The target was an IrrE N-terminal-like domain-containing protein, or possibly one domain of it. The site was a stretch of beta strands and neighboring loops, where hydrophobic side chains lay among charged ones.

The target sequence: MTIEELLDSYGVELAYFDNELWPRPGIYIDEIKVVFVNKALSDESKKKVIFHELGHIDHDSSQYERRHEEFELQANRHMIRCLLEDEFDKVEDKHEFNYLSFMKRHNLKTTTDEVMVISEYYNLLDAV

The binder was an antibody Fv, which started as: VH: EVTLKESGPALVKPTQTLTLTCTFSGFSLSIIGVGVGWIRQPPGKALEWLANIYSKDFKFYNPSLKNRLTISKDTSKNQVVLTMTNMDPVDTATYYCARLIRLIIGVWGQGTMVTVSS VL: DIQMTQSPSSLSASVGDRVTITCLASEDINSKLAWYQQKPGKAPKLLIYAASTLESGVPSRFSGSGSGTDYTLTISSLQPEDFATYYCQQDNAFPLTFGGGTKVEIK

Co-folded model of the target and the binder:
Amino acid sequence: MTIEELLDSYGVELAYFDNELWPRPGIYIDEIKVVFVNKALSDESKKKVIFHELGHIDHDSSQYERRHEEFELQANRHMIRCLLEDEFDKVEDKHEFNYLSFMKRHNLKTTTDEVMVISEYYNLLDAV
Amino acid sequence: EVTLKESGPALVKPTQTLTLTCTFSGFSLSIIGVGVGWIRQPPGKALEWLANIYSKDFKFYNPSLKNRLTISKDTSKNQVVLTMTNMDPVDTATYYCARLIRLIIGVWGQGTMVTVSS
Amino acid sequence: DIQMTQSPSSLSASVGDRVTITCLASEDINSKLAWYQQKPGKAPKLLIYAASTLESGVPSRFSGSGSGTDYTLTISSLQPEDFATYYCQQDNAFPLTFGGGTKVEIK
């Protein structure tokens, strides 16, 4: 699913800000249904931030401080799934997918990331 | 009917703090996606966005003025307040408040002229 | 900051004329552009948002078009009440920024 398709499906707008305003990668503001992305990021990093922040769409913002770690893991998994779906739209043979190369391309480095990548890859293969 | 009205001093001395109040009716700041913003226009010049505030106290400030601006609300009184510190003659302008739906500036107040001079 | 450049800065026209006002953004604003009309001594009035969507109650002689960095406001048949200054404004990125305005005057 593309960024535009995902934004449309959730009824969420995309807007940007300069790094001078706030030196963070981005934020989803449920109150106004807008994802804000730091303009200084590379195009690849912007894509990752958008997918991550949209992973907060179903999170109750009043619980964020208490459930911070849980919500961030869920948002990270959502990002990984979206990145995998994006690459699957571009390849002819999904079984030739190399998850280690994928992790390197998207700067995914942790063991938690690896587990999520493998899990989401096989979930997407089953859905096809 | 949605209306907004600006109130505050017409004349401010340099270095003083300006406080403007926006009193609105016909909508509520408790509604998700609804906000109030402030925009100014120096005489004969273009519009400049200052700040927005939304229902759960989410706020945006113009970075060029961030250290001088504070925006707050009193939902029970249907009011939004803008404070701007260290006023200078270049800040002479008509100040408008307006209702936003998400990021779109829609209905504007009539404006209030603020002159900064000795 | 996204710079919004309007042209012309002023124009003279007669009732019934077709008027075109141009707004150029310093970068792609993804059709996130609004047009405002401001008459002397009055607050701005929203005409168009999202580049081409007409605000409720705005006459159909007003239309907006464009994409990317280039946007246009068109008044198909100018009326006496249309003599005003017109501003574009982008909401693609913060800070929200306005064009310098285009004054439409009677010829």

Residues are numbered sequentially along each chain, not by an antibody scheme. Binder positions are labeled heavy or light. All structures and binding effects here were computed, not measured.

The first design tried light F94R in CDR-L3, where phenylalanine rested against target F36 and shared a backbone hydrogen bond with target Y16. Predicted binding weakened relative to the start. No reliable pose emerged, but a charged side chain was probably a poor partner for the aromatic F36.

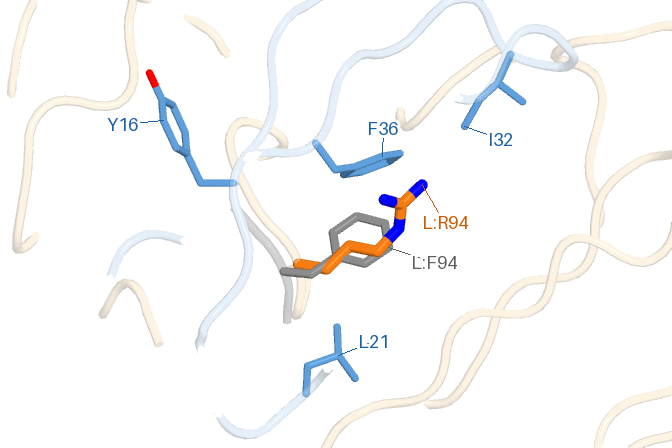
Light F94R laid onto the earlier pose, with the old side chain gray, the new one orange, and target Y16, L21, I32 and F36 blue. Here and below, any dashes link polar atoms that lie close in one sampled model; the text follows the consensus of the predictions, so the two can differ.

Heavy S55G changed a CDR-H2 serine that hydrogen-bonded to target E31 through both backbone and side chain. The prediction was better binding, and the swap was carried forward. Glycine kept only the backbone bond, and heavy I32 eased away from E31. Lost contacts don't explain a gain, though glycine's flexibility may have let the loop sit with less strain.

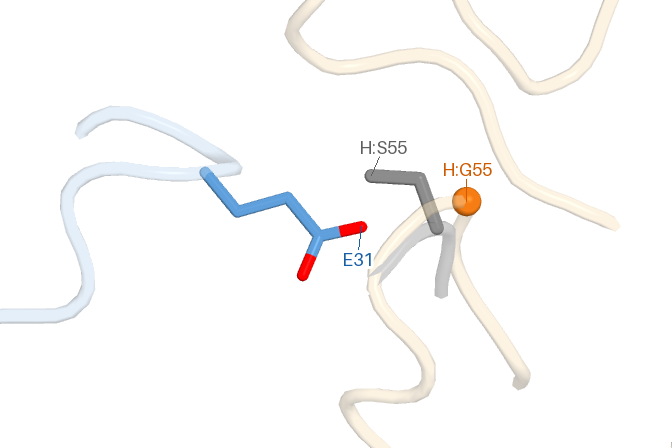
Heavy S55G beside target E31.

Light E27V replaced a CDR-L1 glutamate that formed a salt bridge with target K39. Introducing it was predicted to lower binding sharply, so the glutamate stayed. The complex could not be modelled with confidence. Valine cannot pair with lysine's positive charge, which suggested that the bridge mattered.

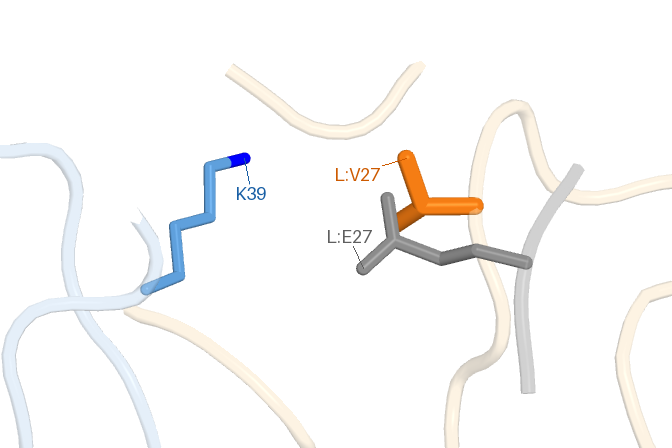
Light E27V beside target K39.

Heavy G55A added a methyl group to the glycine whose backbone bonded to target E31. With it in place, the modelled binder fell far behind the best design so far and had no dependable pose. Size alone was an unlikely cause, since the larger serine had been workable. Perhaps any side chain carried a cost here, which serine partly repaid with a hydrogen bond and alanine could not.

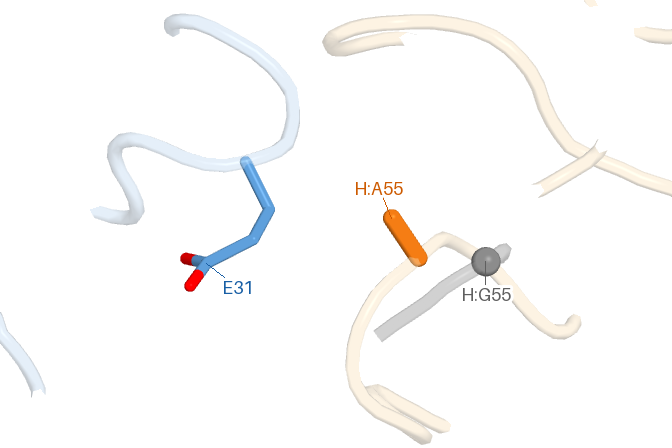
Heavy G55A beside target E31.

Heavy I31T altered a CDR-H1 residue with no consistent target contact. Predicted recognition improved over the best design so far, and the swap was kept alongside heavy S55G. Threonine made no lasting contact either, so the interface offered no explanation. A smaller, more polar residue may simply have suited the loop.

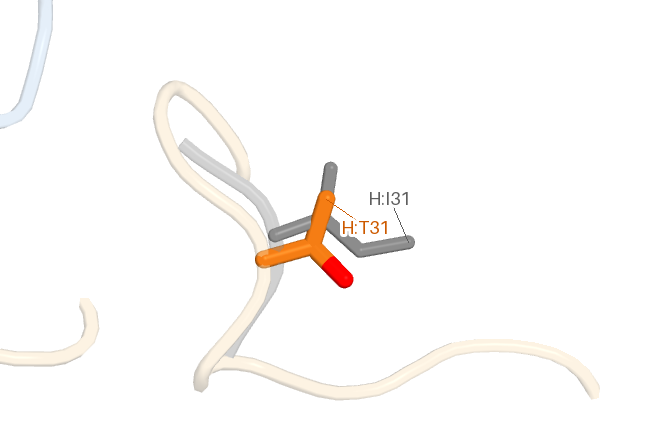
Heavy I31T, with no target residue close enough to draw.

Heavy R102Y replaced a CDR-H3 arginine that hydrogen-bonded to the backbone of target G11 and I32, lay against target E13 and K33, and by now formed a salt bridge with E13. Computed binding weakened greatly, and the swap was dropped. The pose was uncertain, but tyrosine lacks arginine's charge and its several hydrogen-bond donors, a likely reason for the loss.

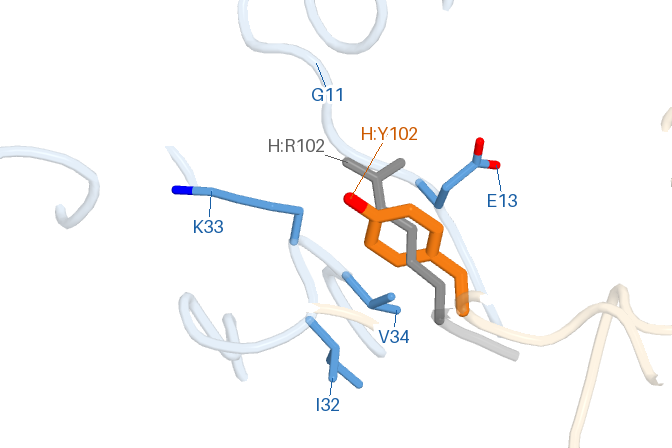
Heavy R102Y among target G11, E13, I32, K33 and V34.

Heavy R102T put a small polar residue in place of the same arginine, with its links to target G11, E13, I32 and K33. The forecast was much worse binding, again without a trustworthy pose. Threonine can form hydrogen bonds, but it is neutral and was probably too short to reach those partners.

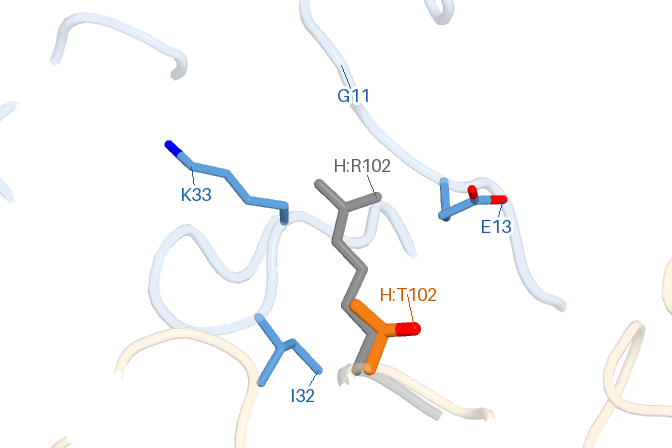
Heavy R102T among target G11, E13, I32 and K33.

Next door in CDR-H3, heavy L103Y changed a leucine that only grazed target A15, I32 and F36. The swap was predicted to cut binding steeply, so leucine remained. No convincing complex emerged. Light contact need not mean spare room, and the longer, rigid tyrosine may have crowded this hydrophobic spot or buried its hydroxyl without a partner.

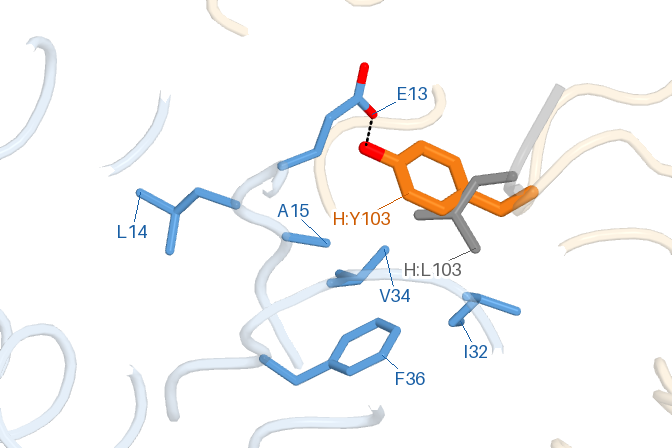
Heavy L103Y among target E13, L14, A15, I32, V34 and F36.

Light F94I returned to the phenylalanine that touched target F36 and bonded to the backbone of target Y16. The binder was predicted to outbind the best design so far, and this swap joined the two heavy-chain changes. Isoleucine kept both contacts and also nestled against target L21 and W22, while heavy F60 lost contact with F36. Its compact, branched shape seemed to fit this hydrophobic patch better than a flat ring or a charged chain.

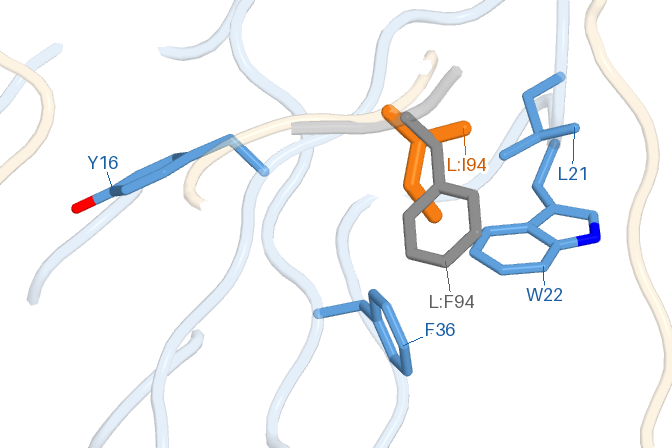
Light F94I among target Y16, L21, W22 and F36.

Heavy K56R exchanged a CDR-H2 lysine that leaned on target E31 and bonded to it through its own backbone. Predicted recognition was about equal to that of the best design so far, and lysine was retained. Arginine made the same contacts, so either long, positive side chain apparently served.

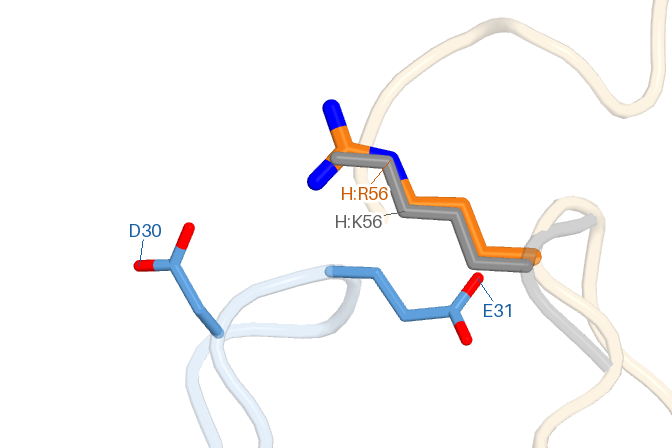
Heavy K56R beside target D30 and E31.

Heavy R102N revisited the CDR-H3 arginine, which still bonded to the backbone of target G11 and I32, paired with target E13, and now also touched target V34. Modelled binding weakened, and arginine stayed. Asparagine merely rested against target I32. The missing salt bridge and hydrogen bonds were the likely cost.

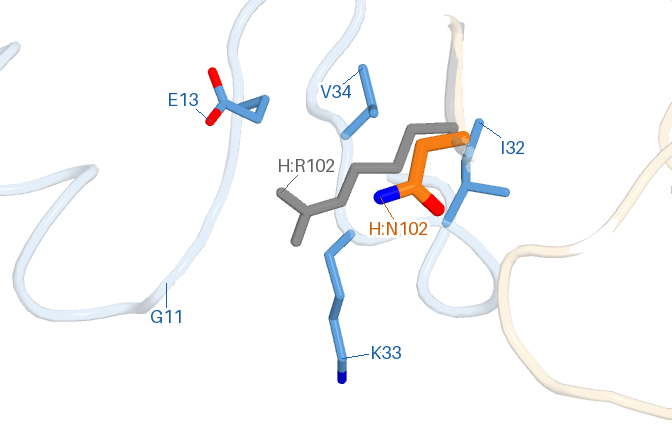
Heavy R102N among target G11, E13, I32, K33 and V34.

Light I94W replaced the isoleucine that met target L21, W22 and F36 and bonded to target Y16. The prediction was far worse binding, so the swap was set aside. Tryptophan held the backbone bond but none of the packing. Heavy F58 also lost target W22 and F36, heavy F60 shifted from W22 to F36, and heavy Y54 picked up target E31. The bulky double ring probably disrupted a hydrophobic cluster shared by both chains.

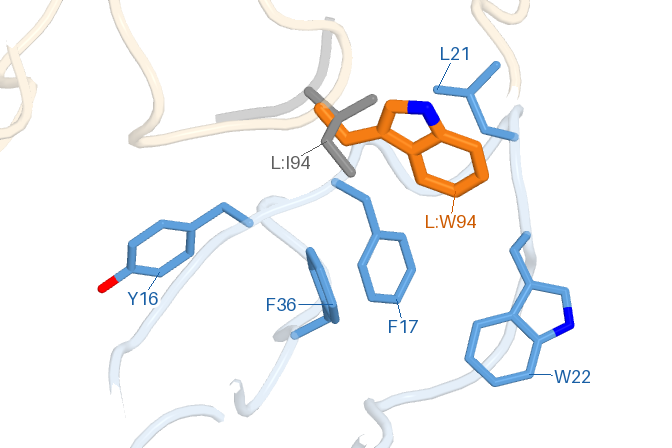
Light I94W among target Y16, F17, L21, W22 and F36.

Heavy R102V tried a small hydrophobic residue in place of the arginine that engaged target G11, E13, I32 and V34. Introducing it lowered predicted binding by a wide margin. Valine only brushed target I32 and V34, and a new contact between heavy Y54 and target E31 did not compensate. As with the other replacements, the problem seemed to be losing arginine's combination of reach, charge and hydrogen bonding.

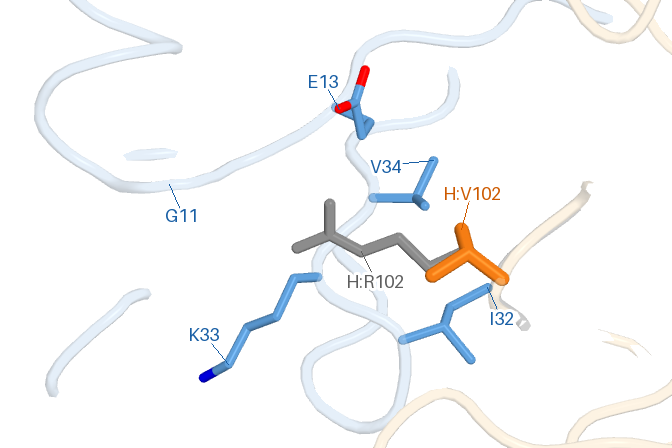
Heavy R102V among target G11, E13, I32, K33 and V34.

Light N92I changed a CDR-L3 asparagine that lay against target Y16 and shared a backbone hydrogen bond with it. The modelled binder roughly matched the best design so far, and the swap was not kept. Isoleucine preserved both contacts, although light K32 lost its bond to the backbone of target L14. This position probably depended more on its backbone than on its side chain.

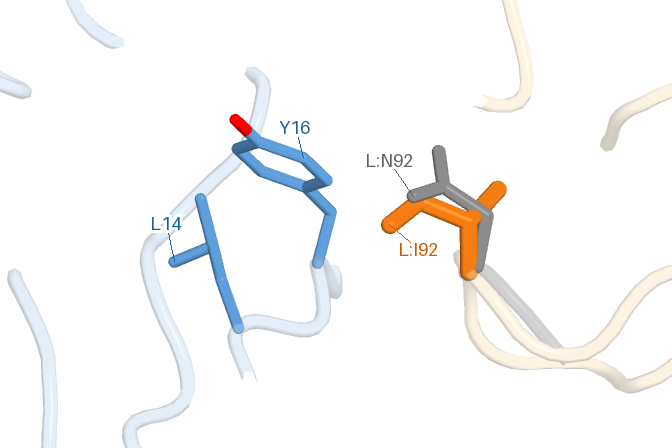
Light N92I beside target L14 and Y16.

Heavy F58N replaced a CDR-H2 ring that sat against target W22, I29, I32 and F36. Predicted recognition was poorer than in the best design so far, so phenylalanine remained. Asparagine kept only I29 and added a hydrogen bond to target E31. Heavy F60 moved from target W22 to I32 and F36, heavy R102 gained packing against target I32, and light I94 lost target L21 and W22. The new polar bond apparently could not repay the disturbed hydrophobic cluster.

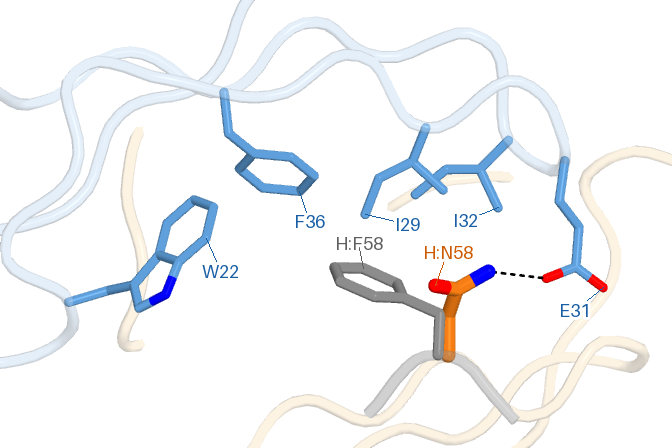
Heavy F58N among target W22, I29, E31, I32 and F36.

Heavy I32S altered a CDR-H1 isoleucine that just skimmed target E31. Little change in binding was predicted, and isoleucine stayed. Serine hydrogen-bonded to the backbone of E31, and heavy Y54 also came into contact with that residue. A bond like this may gain little when it only replaces one to water.

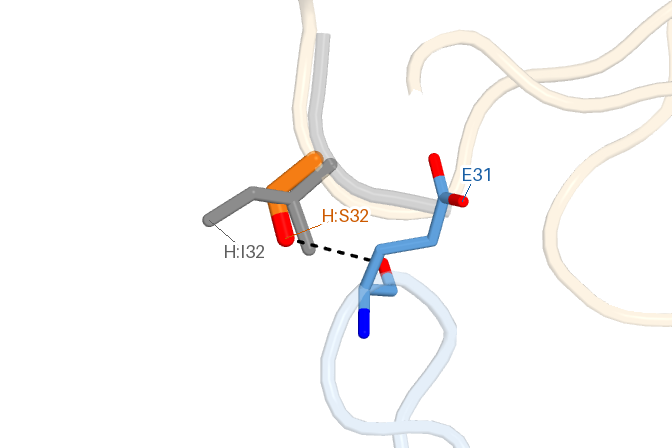
Heavy I32S beside target E31.

Heavy D57L exchanged a CDR-H2 aspartate in faint contact with target E31. The swap was predicted to leave binding about the same and was not adopted. Leucine's contact was just as faint, while heavy F58 gained packing against E31. The position was probably too peripheral for the removal of a like charge to matter.

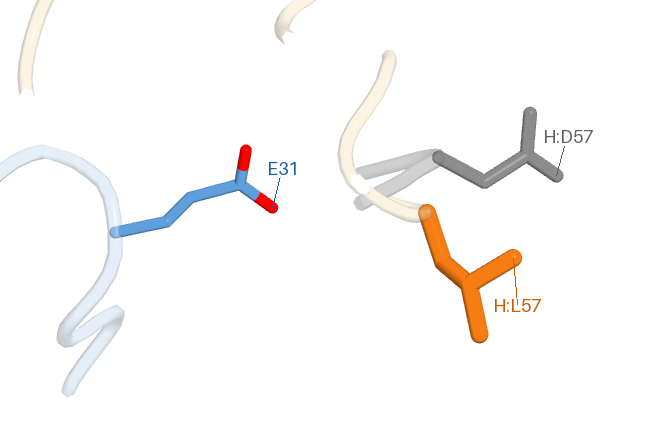
Heavy D57L beside target E31.

The best design overall carried heavy I31T, heavy S55G and light F94I. It was predicted to bind far better than the start, with moderate confidence in its modelled interface.

Its sequence: VH: EVTLKESGPALVKPTQTLTLTCTFSGFSLSTIGVGVGWIRQPPGKALEWLANIYGKDFKFYNPSLKNRLTISKDTSKNQVVLTMTNMDPVDTATYYCARLIRLIIGVWGQGTMVTVSS VL: DIQMTQSPSSLSASVGDRVTITCLASEDINSKLAWYQQKPGKAPKLLIYAASTLESGVPSRFSGSGSGTDYTLTISSLQPEDFATYYCQQDNAIPLTFGGGTKVEIK

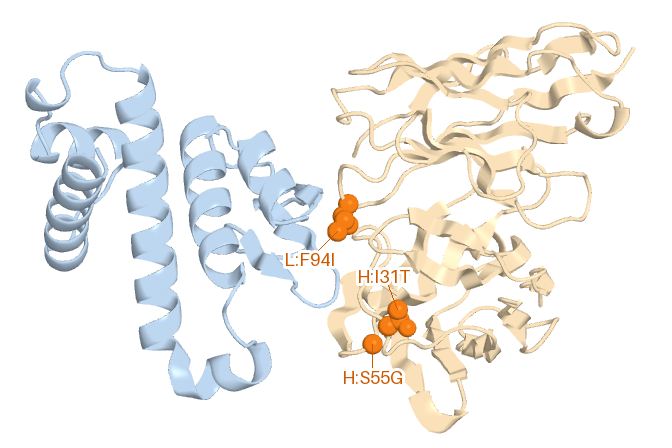
The whole final complex, with the target pale blue, the binder pale orange, and the changes at heavy I31T, heavy S55G and light F94I as orange spheres.

The predictions favored a binder that covered the target's hydrophobic patch of L21, W22, I29, I32 and F36 with well-fitted nonpolar side chains: isoleucine at light 94, phenylalanine at heavy 58 and leucine at heavy 103. Around that patch they favored complementary charges, with heavy R102 reaching target E13 and the nearby backbone, and light E27 pairing with target K39. Backbone hydrogen bonds tied CDR-L3 to target Y16, and CDR-H1 and CDR-H2 to target E31. Those heavy loops did best with glycine at heavy 55 and threonine at heavy 31, while heavy 32, 56 and 57 and light 92 each tolerated the swap tried.

The changes to avoid, by these predictions, were replacing heavy R102, removing the charge at light 27, putting alanine at heavy 55, and bringing charge, polarity or extra bulk into the hydrophobic patch.